A methionine lying between a valine and a lysine along the chain marks one side of this site on an invasion associated locus B family protein. The site is built mostly of β-strands, and a 67-residue minibinder meets it with strands of its own. All structures and effects on binding described here are computational predictions, not measurements.

Target sequence: MTCKLSTATRSVIASAFFVAGMAGVAFAQDSSGDASQAQPPKGWFKACTKQADNDVCITQNLKAASNGQLVTAVGLITVKGKANQKLLQVSVPSARLIQPGIAMQIDDNKKQQLGYAVCMPDKCVAEVPLSDGLVNAFKRGGQVTFTSVNFRRQPNPVEVSLKGFTDAFEGAPMKQSELQQRQKLLQQQMQKKADTARQQLEQAQEKAKKQGN

Starting binder: QRRFFIFLFRDRNDRPRAAAYDEDGSGVFFFVSFKVDDDDGDDIYFFLFQYYSNNTIHFLFYTYRRR

The two are predicted to dock like this:
Amino acid sequence: MTCKLSTATRSVIASAFFVAGMAGVAFAQDSSGDASQAQPPKGWFKACTKQADNDVCITQNLKAASNGQLVTAVGLITVKGKANQKLLQVSVPSARLIQPGIAMQIDDNKKQQLGYAVCMPDKCVAEVPLSDGLVNAFKRGGQVTFTSVNFRRQPNPVEVSLKGFTDAFEGAPMKQSELQQRQKLLQQQMQKKADTARQQLEQAQEKAKKQGN
Amino acid sequence: QRRFFIFLFRDRNDRPRAAAYDEDGSGVFFFVSFKVDDDDGDDIYFFLFQYYSNNTIHFLFYTYRRR
């Protein structure tokens, strides 16, 4: 029974966990450049960074529409070091049916379904473990097609050329710049603030569990 | 004055993951989560995000320690 609803004060906490809205934290690092003109590199390229004795590389293709909006981002992620992990991530615009995921087909090979891991307001991201067989299929293929299912239950295919994939995957990454070192310093300051906020959220969650709510 | 919002969630293997949302929309393209054991038996999770801004690829990362 039950109708004690007076939780006017309860709004303090819980929503911060899953709806990011304003978890009360905006990690804004203003890069004072002209943000409206950022254009990603065309074609396949690899970007790498080293974090905590792990080398993280992402061989990627960022496909945009003529108006500059992202249509699909494809990334083959490798982590080497204290952790070892290989992952394929693919994103599409939001307003897709979730259950079908993204169908991936290299040339006329058998289709593979990628399950969505998370949807954000502007895009949904699907992922699968990256096997050596899949890497080899990307190296040998000419084109990969990613098909999502839109809200009206229609397939929405996006074709991505595999030209240049092998050279990007096996070649040298984009060179790090002095800007990345300045980003590291800012990143360390943000990590401190995030750790404090995380600990406060964990304490609030533990109190809610003990109270049954 | 670009803002990022960080979201913590658990995947279907109950592993902590993080994603990020760029206030201007689709600037964050990839997110990577991985775990390293430390010598004291705690798990340390690393959350790394790649985004594109000002003709430059950027990486941000957090760590999260689970006791």
């Amino acid at each position: 029974m039950t109708c004690k609803l007076s939780t006017a004060t309860r709004s303090v906490i819980a929503s911060a966990f899953f709806v990011a809205g304003m978890a009360g934290v905006a990690f804004a690092q203003d890069s004072s450049g002209d943000a409206s003109q950022a254009q990603p590199p065309k074609g396949w390229f690899k970007a790498c960074t080293k974090q905590a004795d792990n080398d993280v590389c992402i061989t990627q293709n960022l496909k945009a529409a003529s108006n500059g909006q992202l249509v699909t981002a494809v990334g083959l992620i490798t982590v080497k070091g204290k952790a070892n992990q290989k992952l394929l991530q693919v994103s599409v615009p939001s307003a897709r049916l979730i259950q079908p995921g993204i169908a991936m087909q290299i040339d006329d090979n058998k289709k593979q379904q990628l399950g969505y891991a998370v949807c954000m307001p502007d895009k949904c991201v699907a992922e699968v473990p990256l096997s050596d067989g899949l890497v080899n299929a990307f190296k040998r293929g000419g084109q990969v097609t990613f098909t999502s299912v839109n809200f009206r239950r229609q397939p929405n295919p996006v074709e991505v050329s595999l030209k240049g994939f092998t050279d990007a995957f096996e070649g040298a990454p984009m060179k790090q710049s002095e800007l990345q070192q300045r980003q590291k310093l800012l990143q360390q300051q943000m990590q401190k603030k995030a750790d404090t906020a995380r600990q406060q959220l964990e304490q609030a969650q533990e109190k809610a569990k003990k109270q049954g709510n | 004055q670009r803002r990022f919002f960080i979201f913590l969630f658990r995947d279907r293997n109950d592993r902590p993951r993080a994603a990020a949302y760029d206030e201007d929309g689709s600037g964050v393209f990839f997110f990577v989560s991985f775990k390293v054991d430390d010598d004291d038996g705690d798990d340390i999770y690393f959350f790394l995000f790649q985004y594109y801004s000002n003709n430059t690829i950027h990486f941000l990362f957090y760590t999260y320690r689970r006791r």

Each round applies one or more swaps to the reference, the best design so far, which is initially the starting binder.

Round 1 makes Y64Q on the binder's fifth strand, where Tyr64 has no lasting target contact. The swap leaves a stronger predicted binder, which becomes the reference. Gln64 also stays off the target, but the binder shifts, its Ser26 resting against target Asp122 and its Tyr52 hydrogen-bonding to target Gln183. The benefit is presumably indirect.

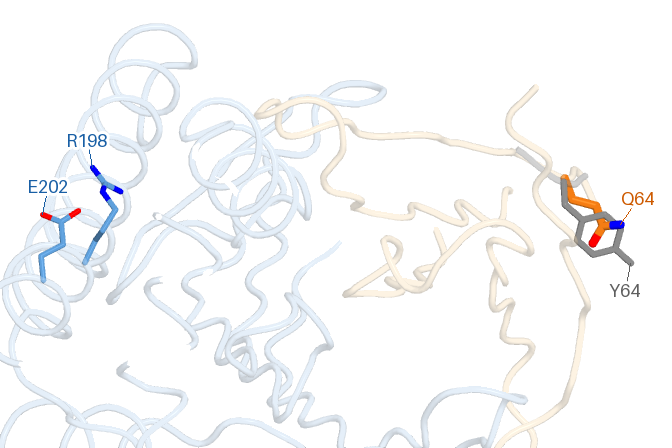
Y64Q with target Arg198 and Glu202, showing the old side chain in gray, the new in orange and target residues in blue. The close-ups each come from a single predicted structure, whose polar contacts are dashed; a bond that most other predictions lack is treated as absent in the text.

Round 2 pairs V36T with Y52G. Binder Val36 lies against target Lys82, while binder Tyr52 covers target Pro40 and Pro41 and bonds to Gln183. Relative to the reference, the pair is predicted to strongly disfavor complex formation and is dropped. No reliable binding mode emerges. Losing an aromatic ring against prolines could be costly, although the more polar threonine may contribute.

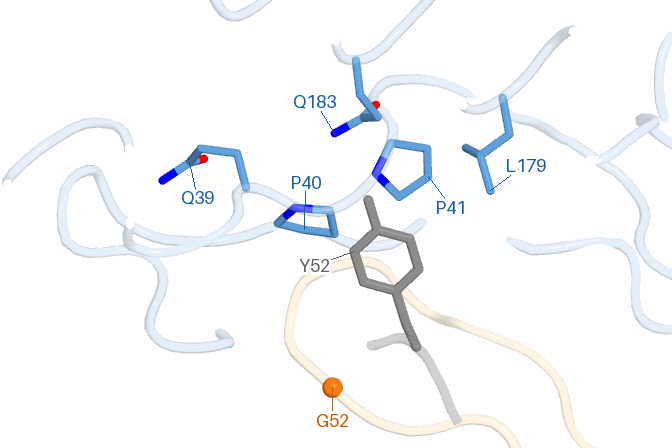
Y52G, laid onto the earlier design's pose, with target Gln39, Pro40, Pro41 and Gln183.

Round 3 combines S26V and F46Y. Binder Ser26, in a loop, hydrogen-bonds to target Asp122, and binder Phe46, on the fourth strand, contacts target Ala52. The mutant is expected to bind more avidly and becomes the reference. Val26 only grazes the target, but the backbone of neighboring Gly27 now bonds to target Asp122 and Lys123, while backbone bonds from binder Val28 and Ser33 lapse. Tyr46 adds contact with target Gln51. Either the reseated loop or the tyrosine's longer reach could be responsible.

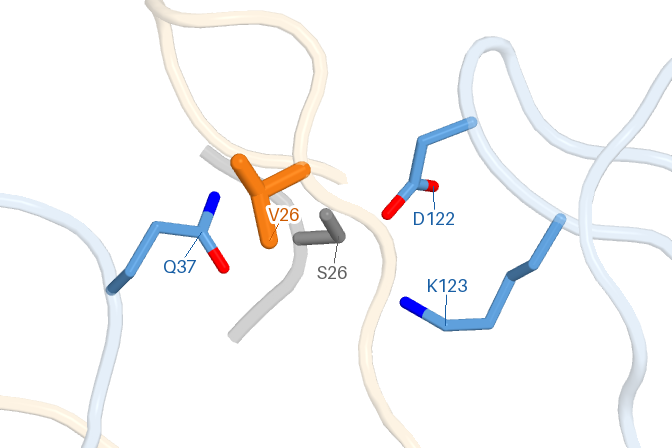
S26V with target Gln37, Asp122 and Lys123.

Round 4 introduces T56Q and L60R at fifth-strand positions lacking steady target contact. Modeling suggests that they hinder recognition, and the reference stands. Gln56 brushes the target helix at Gln176, Leu179 and Gln180, and Arg60 finds no partner. The binder shifts and loses both Gly27 bonds, which may explain the cost.

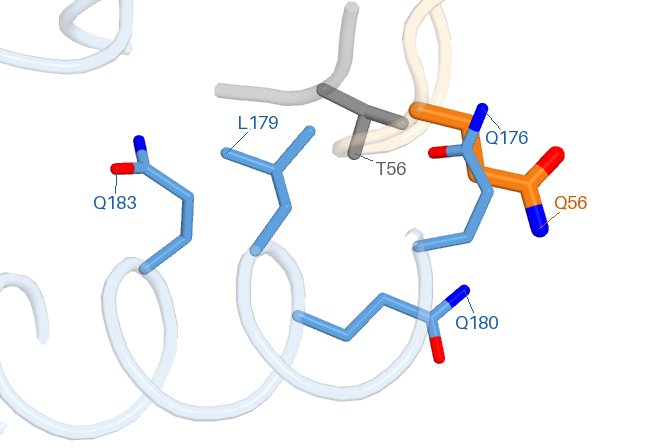
T56Q with target Gln176, Leu179, Gln180 and Gln183.

Round 5 reverses a loop charge with R12D, where Arg12 skims target Tyr116. The modeled complex is essentially unaffected, and the reference is kept. Asp12 makes no steady contact, while binder Tyr52 picks up target Gln39. Charge seems to matter little at this peripheral position.

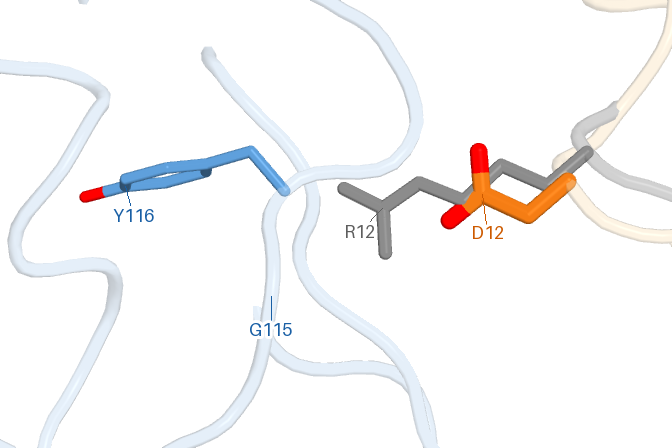
R12D with target Gly115 and Tyr116.

Round 6 makes G27F, N54W and F61T. Binder Gly27 supplies the loop's backbone bonds, Asn54 grazes target Ala35, and Phe61 lies on target Thr49 and Gln51. The swaps leave a weaker predicted binder and are set aside. Phe27 loses the backbone bonds, Trp54 merely brushes target Gln37, and Thr61 hydrogen-bonds to Gln51 but leaves Thr49. The loop may need glycine's conformational freedom, though that swap is not isolated.

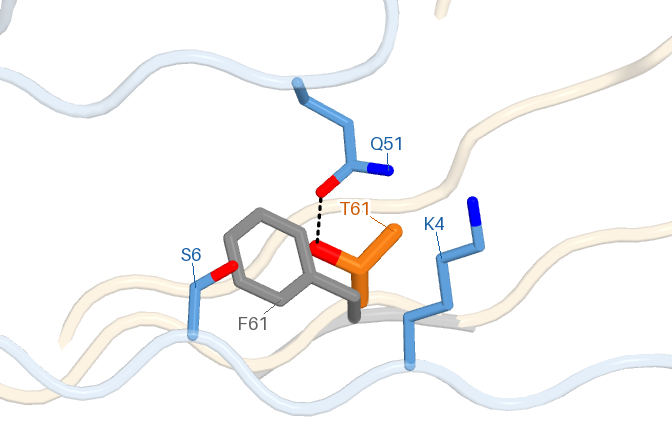
F61T with target Lys4, Ser6 and Gln51, the old binder laid onto the new pose.

Round 7 pairs R17Q with F31I. Binder Arg17 forms a salt bridge with target Glu127, and Phe31, on the binder's third strand, sits against target Gln89, Val118 and Val125. Relative to the reference, the pair is computed to disfavor complex formation sharply and is dropped. Gln17 loses the bridge, and Ile31 keeps a backbone bond to Gln89 but moves onto target Met120. Loss of the charge, the broad ring or both is the likely cause.

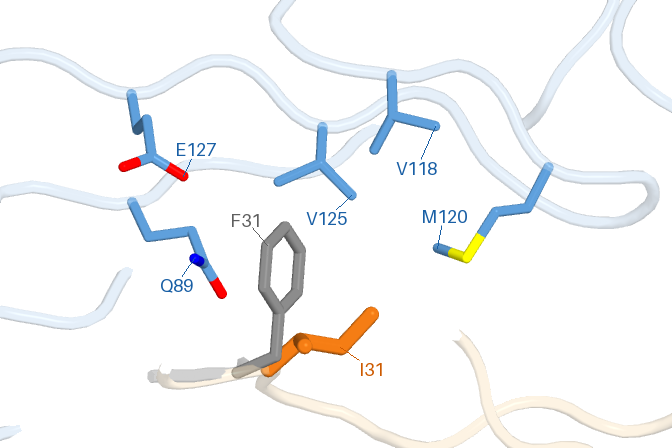
F31I with target Gln89, Val118, Met120, Val125 and Glu127.

Round 8 combines F7Y and L48F. Binder Phe7 covers target Val118 and Met120, and binder Leu48 touches target Val56. The mutant is expected to bind less avidly and is not retained. Tyr7 disengages, while Phe48 spreads onto target Thr49 and Gln51 as binder Phe34, Tyr46 and Phe61 give up some contact. A hydroxyl may suit the nonpolar patch poorly, or the new ring may crowd its neighbors.

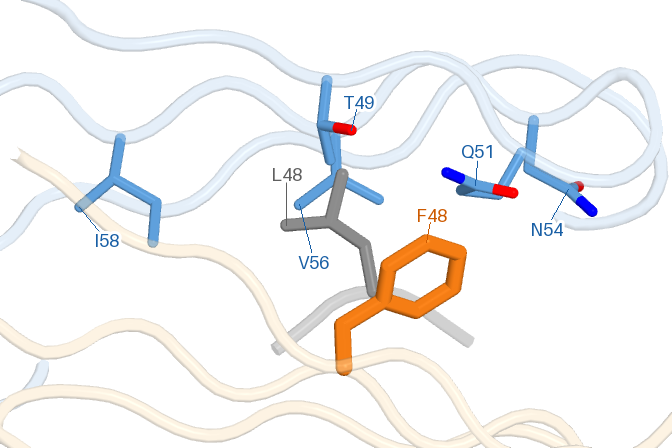
L48F with target Thr49, Gln51, Asn54, Val56 and Ile58.

Round 9 introduces Y21A and Y52V, replacing tyrosines that rest on target Pro121 and Pro40, respectively. Modeling suggests that this greatly hinders recognition, so the reference stands. Ala21 loses contact, Val52 moves to target Leu70, and binder Arg17 loses its salt bridge. As in round 2, small side chains appear to be poor substitutes for a ring against proline, though neither swap is tested alone.

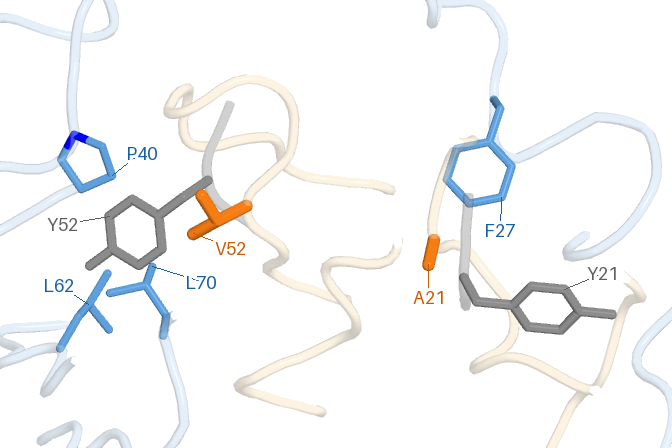
Y52V and Y21A with target Pro40, Leu62 and Leu70, the old binder laid onto the new pose.

Round 10 makes F31Y, adding a hydroxyl to the ring that lies on target Gln89, Val118 and Val125. The modeled complex is destabilized, and Phe31 stays. Tyr31 leaves Val118 for target Met120 and Lys123, hydrogen-bonding to the lysine, while binder Gly27 loses its bonds. The new polar contact apparently does not repay the rearrangement.

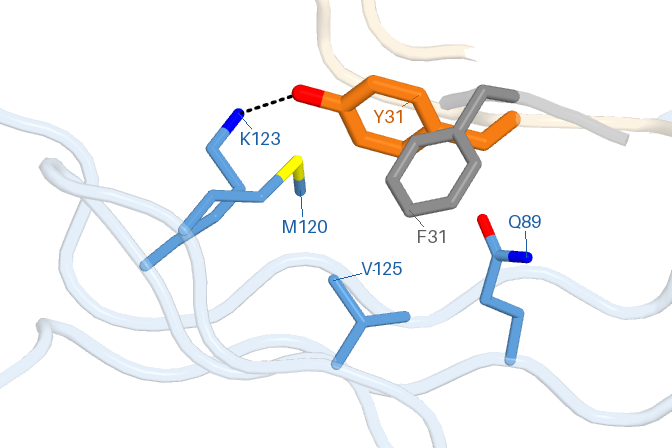
F31Y with target Gln89, Met120, Lys123 and Val125, the old binder laid onto the new pose.

Round 11 makes A20Q on the second strand, where Ala20 lightly touches target Met120. The swap leaves a much weaker predicted binder and is discarded. Gln20 finds no steady partner, and binder Phe9, Arg17 and Tyr21 separate from target Val118, Glu127 and Pro121, respectively. The longer side chain probably cannot fit without displacing this side of the binder.

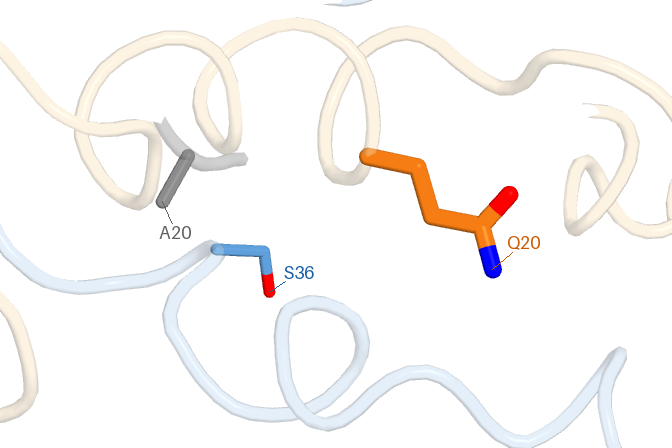
A20Q with target Ser36, the old binder laid onto the new pose.

Round 12 pairs A20M, at the same alanine beside target Met120, with T56Y, at a threonine without steady contact. Relative to the reference, the pair is predicted to strongly disfavor complex formation and is dropped. Met20 only grazes target Met120, Tyr56 skims target Leu179, and the binder's Gly27 bonds disappear. This fits a size limit at position 20 regardless of polarity, although Tyr56 may share the blame.

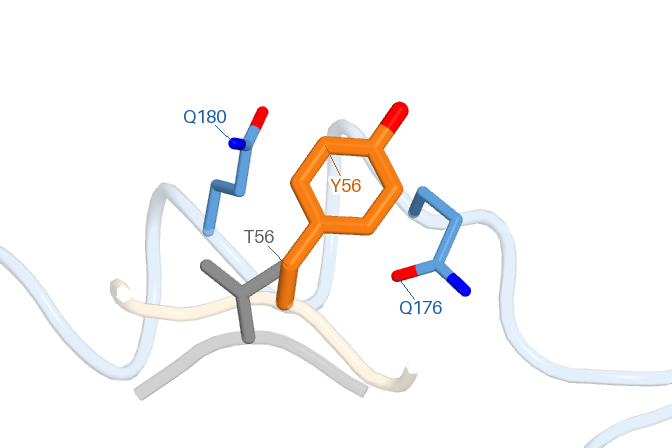
T56Y with target Gln176 and Gln180, the old binder laid onto the new pose.

Round 13 removes two hydroxyls with Y46F and T56V. Binder Tyr46 contacts target Gln51 and Ala52, while Thr56 has no steady partner. The mutant is expected to bind far less avidly and is not retained. Phe46 keeps only Ala52, Val56 brushes the target helix, and the Gly27 bonds are again lost. Either hydroxyl may help set the pose, but the local changes hardly explain so large an effect.

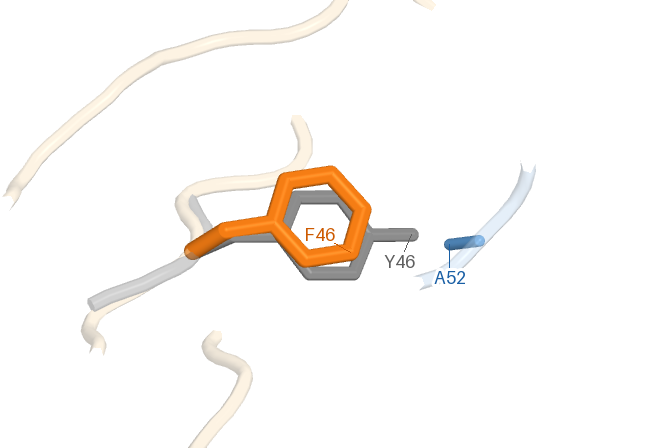
Y46F with target Ala52, the old binder laid onto the new pose.

Round 14 introduces V28I in the loop, where Val28 lightly touches target Met120 and Lys123. Modeling suggests that the swap hinders recognition, and Val28 stays. The Ile28 backbone bonds to Lys123, while binder Gly27 loses its bonds and binder Phe29 leaves that lysine. Even slight added bulk seems to reseat the loop unfavorably.

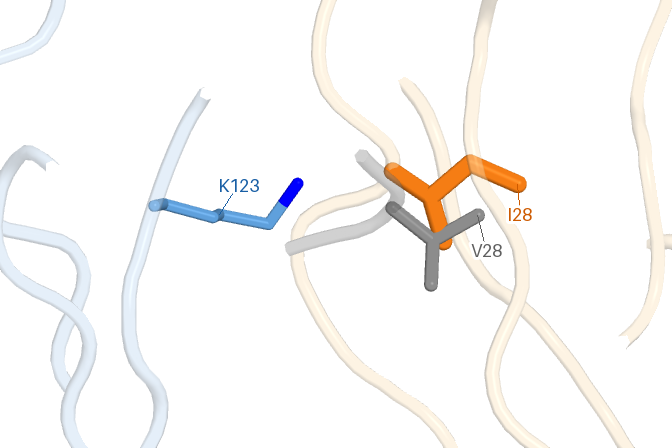
V28I with target Lys123, the old binder laid onto the new pose.

Round 15 combines Q1M, F29E and L48I. Binder Gln1 has no steady contact, Phe29 lies against target Leu62, Leu70 and Lys123, and Leu48 touches target Val56. The modeled complex is stabilized, and this design becomes the reference. Glu29 forms a salt bridge with Lys123 while resting on target Leu70 and Ala73, Ile48 adds target Gln51, and Met1 stays free. The charge pairing is a plausible reason, but the swaps cannot be credited separately.

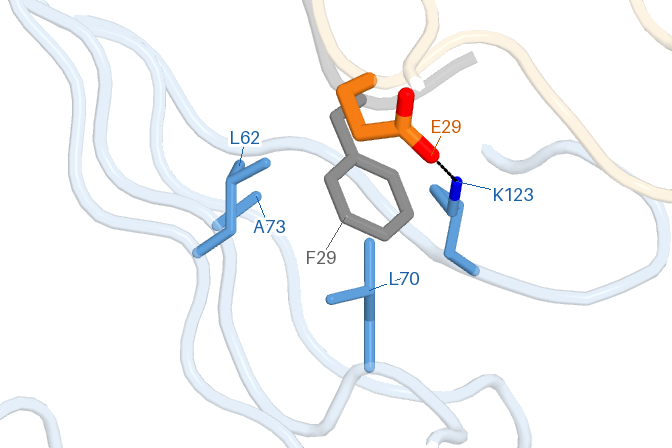
F29E with target Leu62, Leu70, Ala73 and Lys123.

The round 15 design is the best overall. It carries Q1M, S26V, F29E, F46Y, L48I and Y64Q, has a confidently modeled interface, and is predicted to bind far better than the starting binder.

Final binder: MRRFFIFLFRDRNDRPRAAAYDEDGVGVEFFVSFKVDDDDGDDIYYFIFQYYSNNTIHFLFYTQRRR

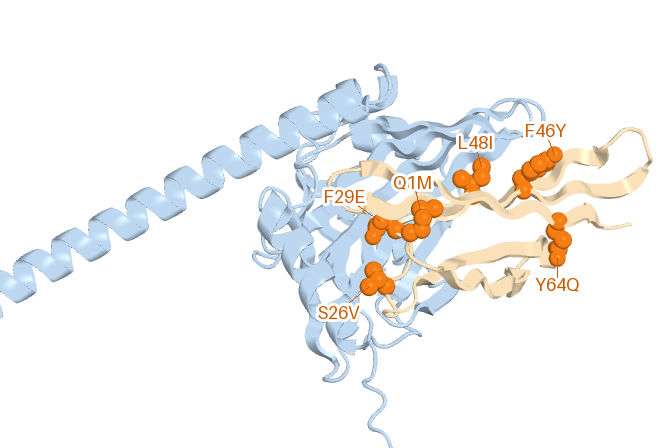
The final complex, with the target in pale blue, the binder in pale orange and side chains that differ from the start as orange spheres.

The predictions favor a binder whose largely nonpolar third strand carries the interface. Binder Phe30 lies across target Ile58, Leu62 and Val74, Phe31 on Val118 and Val125, Val32 on Ile77, and Phe34 on Val56 and Val79, with backbone bonds to target Gln89 and Gln85. Around this core they favor aromatic rings: binder Phe7 against target Met120, Tyr21 and Tyr52 against target prolines, and Tyr46, Phe59 and Phe61 along target Ala47 to Ala52, with a moderate aliphatic residue at binder position 48. The preferred design also matches charges, binder Arg17 to target Glu127 and binder Glu29 to target Lys123, and keeps Thr56, which ultimately hydrogen-bonds to target Gln180.

The predictions argue against enlarging binder Ala20 or Val28 and against adding a hydroxyl to Phe31. On evidence from combined swaps only, they also disfavor trimming the proline-facing tyrosines or replacing Thr56. Most consistently, they favor preserving the backbone bonds from binder Gly27 to target Asp122 and Lys123, which are disrupted in most of the later designs predicted to bind more weakly.